Researcher: This site mixes exposed aromatic rings with loops full of acidic and basic side chains, so a binder has to cover greasy surface while satisfying the charges beside it. The target is a xylose isomerase-like TIM barrel domain-containing protein, and the binder is a 66-residue minibinder.

Target sequence: MLANRLSISSWSLHRCLGPLRWTYWNTETKRQDTHIQDQPQELELLALPQEAARRGLRYLELCHFHFPSTTDEYLRELKQAFLAADIVFHTLLVDYGDISSPDEERRASDIRYLTEWVEIAAKSGARAIRIVAGEQPAGDVEATQRCGEALRQLQQAAAQLGVEIVTENFRELTSTLESWTRVMDTMEPGFRTIVDFGNLHFEEKLSGIAYGAPLAHSIHAKPAYDENGELDTEDFARLLAVLRETNCDVPISVIFDREGDMWAGIEKIKQEILKN

Starting binder: MRVFLKDREGKIRELSEEEAEEKLEEIKKSGGQSSPPYVPDALLMLGDDFESKYNNDFMLLVASEE

In silico complex, binder last:
Amino acid sequence: MLANRLSISSWSLHRCLGPLRWTYWNTETKRQDTHIQDQPQELELLALPQEAARRGLRYLELCHFHFPSTTDEYLRELKQAFLAADIVFHTLLVDYGDISSPDEERRASDIRYLTEWVEIAAKSGARAIRIVAGEQPAGDVEATQRCGEALRQLQQAAAQLGVEIVTENFRELTSTLESWTRVMDTMEPGFRTIVDFGNLHFEEKLSGIAYGAPLAHSIHAKPAYDENGELDTEDFARLLAVLRETNCDVPISVIFDREGDMWAGIEKIKQEILKN
Amino acid sequence: MRVFLKDREGKIRELSEEEAEEKLEEIKKSGGQSSPPYVPDALLMLGDDFESKYNNDFMLLVASEE
């Protein structure tokens, strides 16, 4: 594994980047709404690319709920911050939406909302945007078809903007290897996914990584920890070994979401990746 | 304090105080993790802040006390 592939998610700094601006579907108003949850502001989002470069990273991904603004002016500043730091903005993560919903009104509204975020991804210089496949049950084949149709609509919107649409083994519809495979199979060859180590049930971790790595846009490298809070290095090494065996060469995002100093947690995981 | 459990299938139910204490202890014993939550829409509509605590089998969503 090369140091020049290392990334972090802004989620790995979620106690450092100020408020979390959660998007949700408001069933009373029939539209998206925002819940703001305060967090310490130790670093501005615009300052993150420079800080990442200082720490030896080449890549970043950003969660939509960390954006303090989506004005054209702000997005130009964000894009310039990445360019100035020589950091690749490889993925904008949108942690909202149920494009598998059987509710046609909700699904259409979510597609419009996500289309706006495709434009935001383009204006801010993100290479790709991660779309959540859905919140319908993993076994729901009709939901999988609705998800595939919506992903193709989003691909059409993204095509003129040079932004790649990707998904992830994340949330209910892609919560099992079988259901994740089913979603991927609705798309044309070349459709890519984020592979998240932590979102796989322990029985499917190795087989899930082996499936996903050849299809990967990027990796979320999230280790397990023991009851004393120590990183389970043996387990993490096994997951990384599967990645090596597939010759996966995409960005690897460090995911840290435990208590304690977030940068220290990120550094510990980074060092484990570099050892393997 | 209100506590909700989200299982791996995404189903959410509110826990009694007794069951919540039991599940919190289960998470502690498994090397428990907590973070600001990634919270389902239905809970965000309640307007509370939540903290998540989870293991590989389930997530607890704990409403913040003021």

How are the variants judged?

Modeller: Each verdict rests on a predicted interface, so structures and outcomes alike are computed, not measured. Every trial swaps binder residues in the current lead, the best design so far, and is compared with it.

Researcher: Take S30H, Y38F and D41A together. S30 has no stable partner, Y38 rests against target F170 and R171, and D41 lies against target Y24 and W25, forming a salt bridge with R106 near the like-charged E135.

Modeller: That set ranks far worse, and no reliable binding pose emerges. Losing the salt bridge may matter, but the swaps cannot be separated.

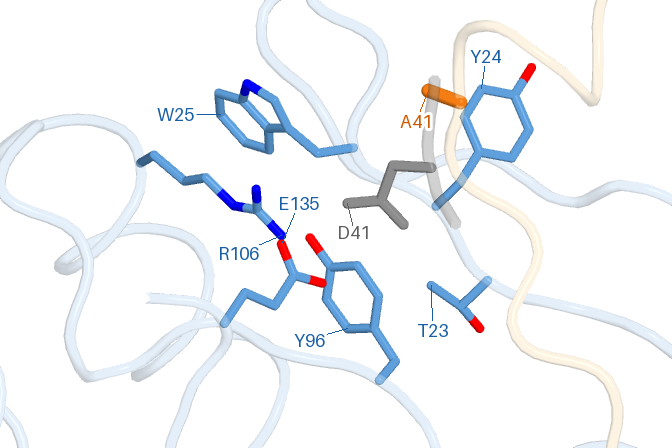
Binder swap D41A, with the old side chain gray, the new one orange, and target residues including Y24, W25, R106 and E135 blue. The close-ups each come from a single predicted structure, whose polar contacts are dashed; the text goes by what most predictions agree on, which may be fewer bonds.

Researcher: What about Y38N and D41H at those same positions, plus E9V at a loop residue with no lasting target contact?

Modeller: They are predicted to diminish binding greatly, leaving the binder's placement uncertain. Removing both an aromatic ring and the acid facing target R106 is a plausible cause.

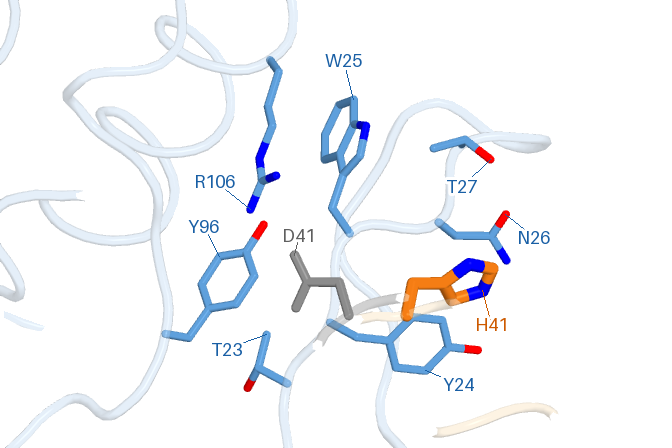
Binder swap D41H near target Y24, W25, Y96 and R106.

Researcher: Binder D49, in a loop, hydrogen bonds to target H35 and leans on Q37. How does D49I fare?

Modeller: It is expected to be a much weaker binder, with no dependable pose. Isoleucine's branched, nonpolar side chain cannot hydrogen bond, which probably suits these polar neighbours poorly.

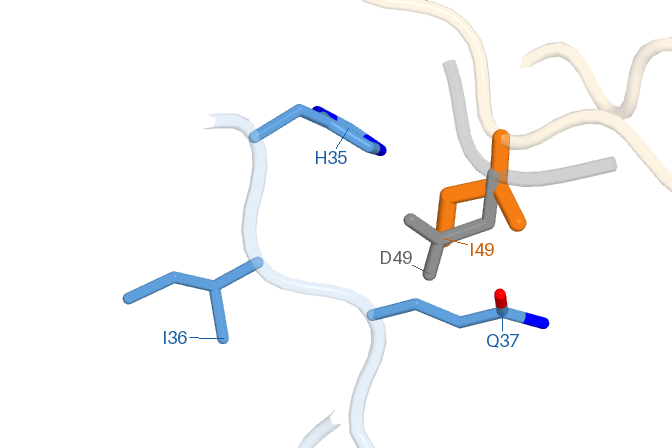
Binder swap D49I beside target H35, I36 and Q37.

Researcher: And Y54R? That tyrosine, on the binder's third strand, hydrogen bonds to target K222.

Modeller: It ranks better and becomes the current lead. R54 only grazes target G198 and N199. Elsewhere, binder R8 gains a salt bridge with target E203, while binder S34 gains a backbone hydrogen bond to target K222 and contact with D257. The benefit may therefore come from how the rest of the binder settles.

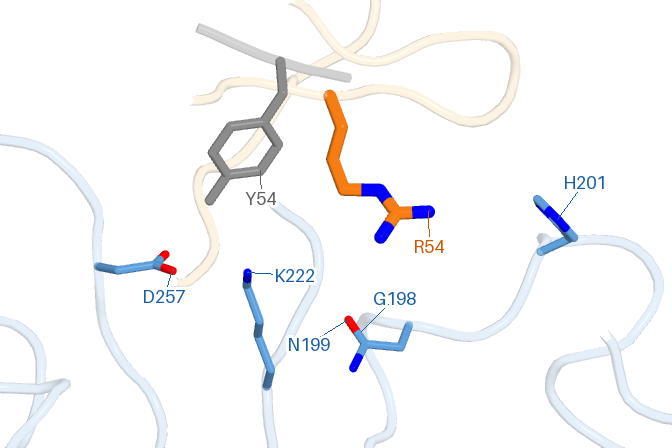
Binder swap Y54R near target G198, N199 and K222.

Researcher: Next come S35D, D49E and F50L. The S35 backbone hydrogen bonds to target D257, D49 still engages target H35 and Q37, and F50 brushes that same Q37.

Modeller: The trio is predicted to destabilize the complex severely, and its pose is unresolved. A new acid near target D257 could be repelled, and glutamate may be too long for position 49, though neither idea is tested alone.

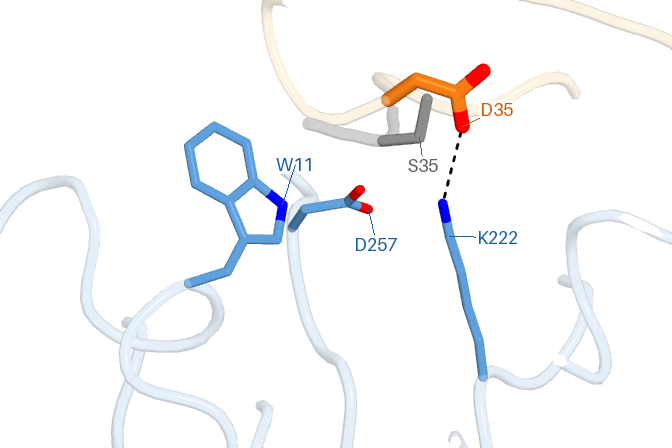
Binder swap S35D near target W11, K222 and D257.

Researcher: Suppose the aspartate facing target H35 and Q37 becomes its amide, D49N.

Modeller: Predicted binding is essentially unchanged, so the current lead keeps D49. N49 preserves both contacts, although binder L44 loses touch with target W22. Shape and hydrogen bonding seem to count for more than charge here.

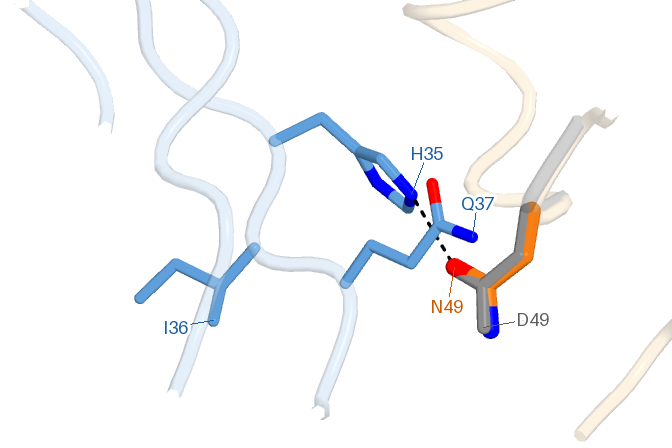
Binder swap D49N beside target H35, I36 and Q37.

Researcher: Binder G10, on the second strand, only skims target E172. What does G10V do?

Modeller: It ranks far worse, without a credible pose. So faint a contact doesn't explain that. Valine might crowd the site or disfavor a backbone shape that glycine allows.

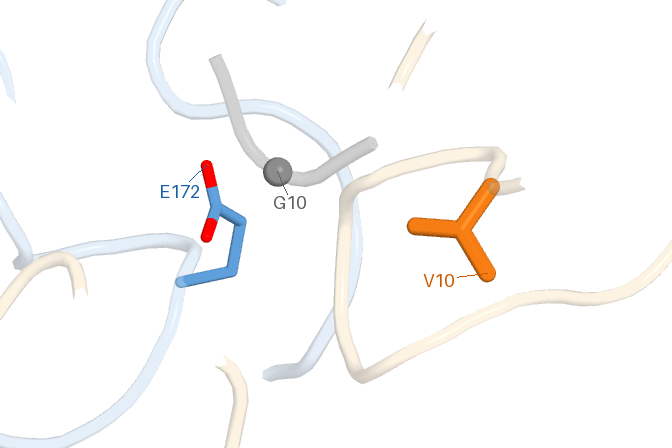
Binder swap G10V, laid onto the earlier design's pose, near target E172.

Researcher: What if D49S puts a shorter polar group where aspartate meets target H35 and Q37?

Modeller: That is predicted to diminish binding. S49 still touches target Q37 but loses the hydrogen bond to H35. Binder F50 now meets target H35, while binder L44 parts from target W22 and binder M45 from target N26 and E28. Serine may hold this stretch less securely, letting the adjoining helix shift.

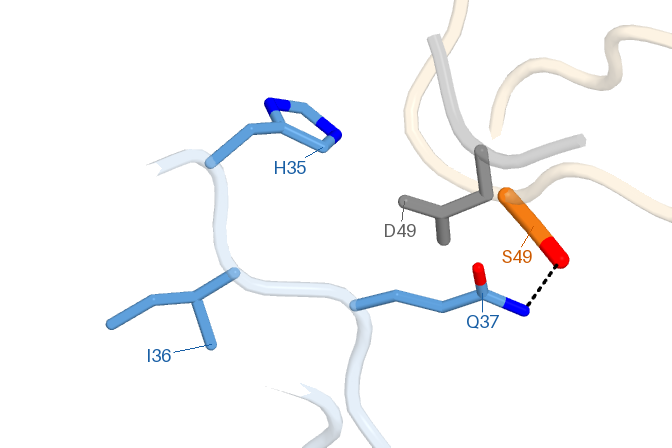
Binder swap D49S beside target H35, I36 and Q37.

Researcher: And D49G, which removes the side chain making those contacts?

Modeller: A far weaker binder is expected, with no trustworthy placement. Glycine offers target H35 no side-chain partner and probably loosens the loop. The current lead still carries only Y54R.

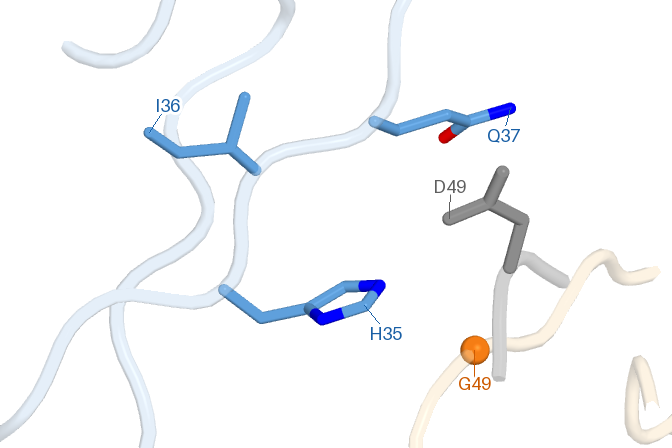
Binder swap D49G beside target H35, I36 and Q37.

Researcher: Consider the loop swaps G32W, S34F and D48V. The old residues make backbone hydrogen bonds to target R258, K222 and H35, respectively. S34 also touches target D257 and hydrogen bonds to its backbone.

Modeller: Together they are predicted to boost binding, and all three enter the current lead. W32 and V48 retain their backbone bonds, and W32 lies against target R258 and E259. F34 gives up the bond to target K222, pairs backbone to backbone with D257, and covers D257, R258 and E259. The rings plausibly help by burying the carbon portions of those charged side chains, but no single swap can take the credit.

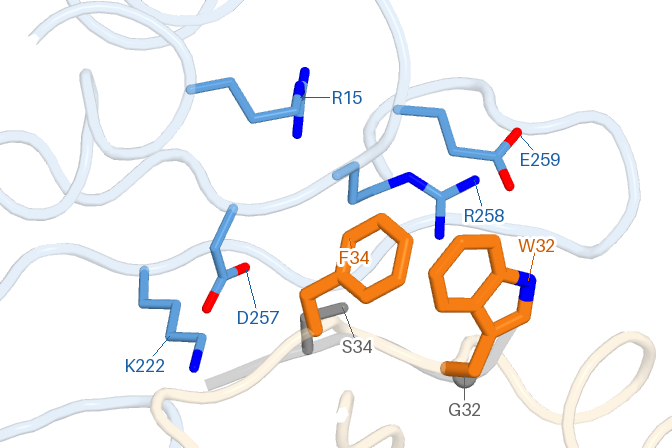
Binder swaps S34F and G32W near target K222, D257, R258 and E259.

Researcher: How about R8E, F50H and R54L? R8 contacts target H201 and forms a salt bridge with E203, and F50 lightly touches target Q37. R54 by now hydrogen bonds to target N199 and the G198 backbone, close to the like-charged K222.

Modeller: This variant ranks far worse and has no well-defined pose. E8 would likely repel target E203, and leucine cannot supply arginine's side-chain hydrogen bonds. Either could contribute.

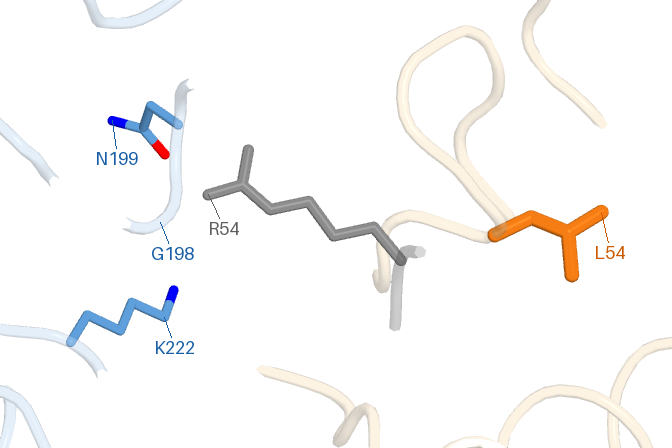
Binder swap R54L, laid onto the earlier design's pose, near target G198, N199 and K222.

Researcher: Then E9Y, F34Y and D49T? E9 just reaches target E172, F34 covers target D257 through E259, and D49 holds target H35 and Q37.

Modeller: They are predicted to destabilize the complex greatly. Yet Y34 and T49 keep their predecessors' contacts. Y9 finds no regular partner, and binder R8 loses its salt bridge to target E203. That loss may contribute, but the contacts don't fully explain so large a drop.

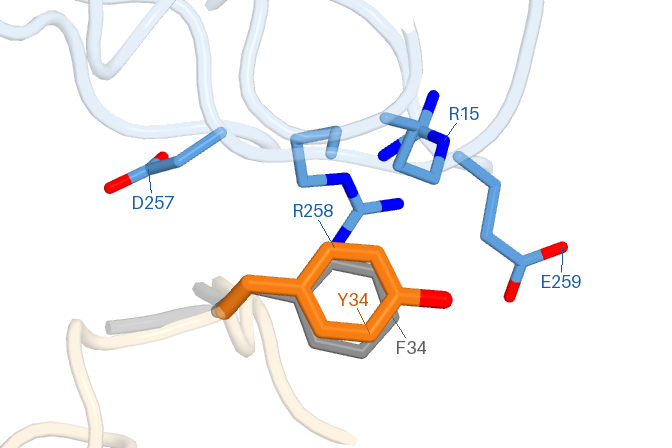
Binder swap F34Y near target R15, D257, R258 and E259.

Researcher: Another trial combines F34H, L44V and D49S. F34 and D49 start with those same partners, and L44, in the second helix, nestles against target Y24 and H35.

Modeller: The result is expected to be a weaker binder, so the current lead stands. H34 touches target D257 and R258 and hydrogen bonds to E259 and, through its backbone, K222. V44 keeps leucine's partners, and S49 keeps aspartate's, this time including the bond to target H35. Smaller side chains may fit less snugly, though the contacts single out no cause.

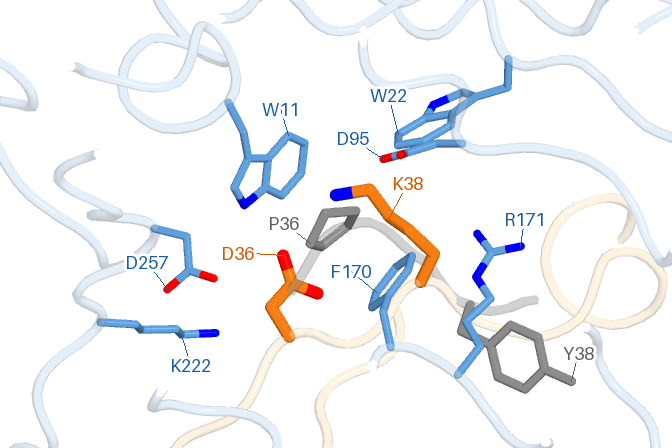
Binder swap P36D and its companion Y38K near target W11, F170, R171 and D257.

Researcher: What happens with P36D, Y38K and F50I? P36 sits against target W11, Y38 contacts target R171 and E135 and hydrogen bonds to the latter, and F50 grazes target Q37.

Modeller: That trial, which comes just before the F34H set and shares its current lead, ranks far worse, with no reliable pose. Two new charges in a loop facing aromatic rings may be costly, and K38 could repel target R171.

Researcher: So neither set is carried forward, and F34H does not replace the phenylalanine?

Modeller: Neither is kept, and binder position 34 stays phenylalanine.

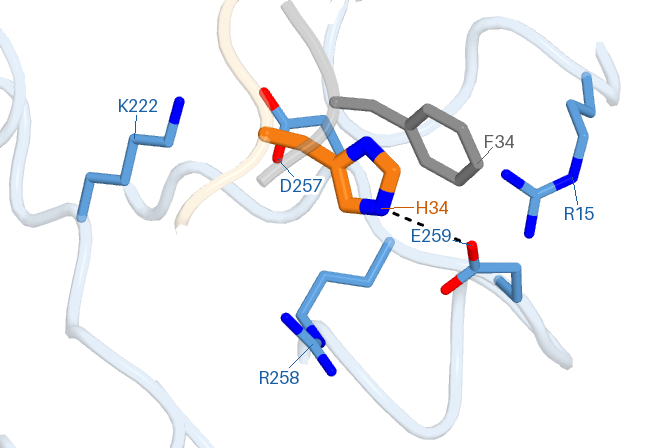
Binder swap F34H near target K222, D257, R258 and E259.

Researcher: What about P36S alone, replacing the proline against target W11?

Modeller: It is predicted to stabilize the complex and joins the current lead. S36 only brushes target W11, F170 and D257. However, binder S35 gains a hydrogen bond to the target D257 backbone, and binder P37 gains contact with target F65 and a backbone hydrogen bond to R171. Binder F34 no longer rests on target D257, nor binder P37 on target W22. A small, neutral, more flexible residue probably lets its neighbours seat better.

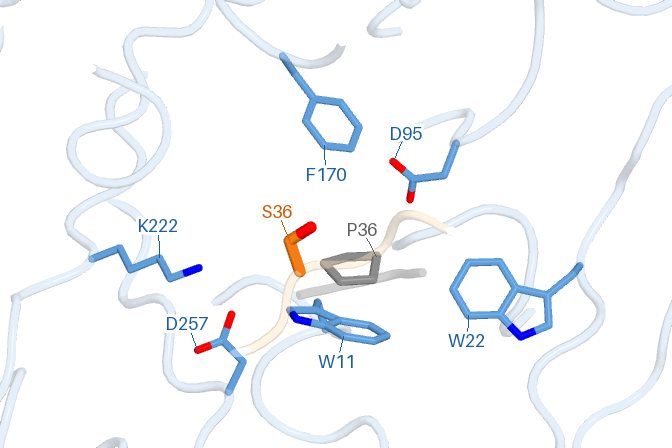
Binder swap P36S near target W11, F170 and D257.

Researcher: Binder V39, in the same loop, touches target W22. And V39I?

Modeller: It ranks about level, so V39 stays. I39 still meets target W22, and binder Y38 gains packing against target E135. The extra carbon apparently adds little.

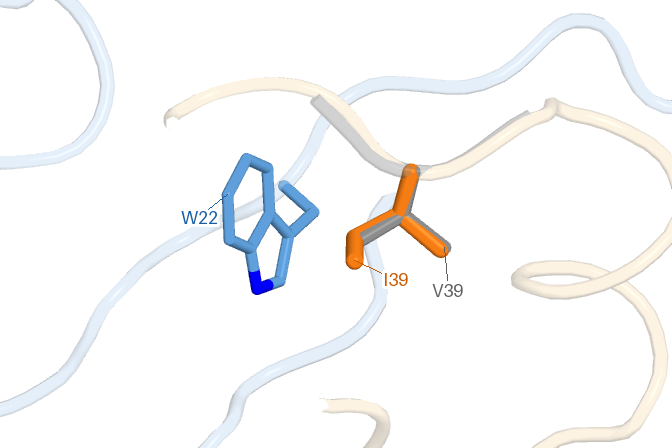
Binder swap V39I beside target W22.

Researcher: Which design comes out on top?

Modeller: The one carrying G32W, S34F, P36S, D48V and Y54R. It ranks far better than the start, and its interface is predicted with confidence.

Final binder: MRVFLKDREGKIRELSEEEAEEKLEEIKKSGWQFSSPYVPDALLMLGVDFESKRNNDFMLLVASEE

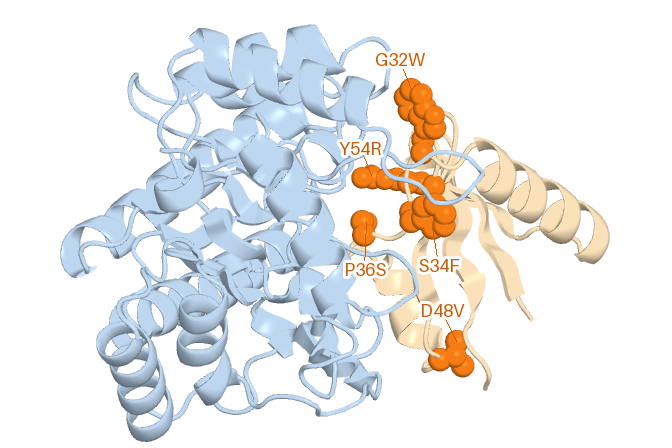
The whole final complex, with the target pale blue, the binder pale orange, and side chains that differ from the start as orange spheres.

Researcher: What does this target want from a binder?

Modeller: The predictions favor nonpolar cover for the target's rings, bordered by matched polar groups. In the binder's central loop, P37 meets target W11, F65, D95 and F170, Y38 lies against target F170 and R171 while hydrogen bonding to E135, and V39 covers target W22. Serine is preferred to proline at binder position 36. On the second helix, hydrophobic L44 and M45 meet target Y24, and acidic D41 pairs with target R106.

Around them, the binder's basic K6 and R8 pair with target E172 and E203. Binder S35 hydrogen bonds to target K222 and D257, R54 to target G198 and N199, and N56 to target F202 and E203. Binder F34 rests on target R258, though it is favored only as part of a set with W32 and V48.

At binder position 49, the predictions favor aspartate or asparagine facing target H35, and disfavor serine and especially isoleucine or glycine. They also disfavor valine in place of binder G10. Evidence from combined swaps alone argues for leaving binder R8, Y38 and D41 intact and keeping acids out of positions 35 and 36.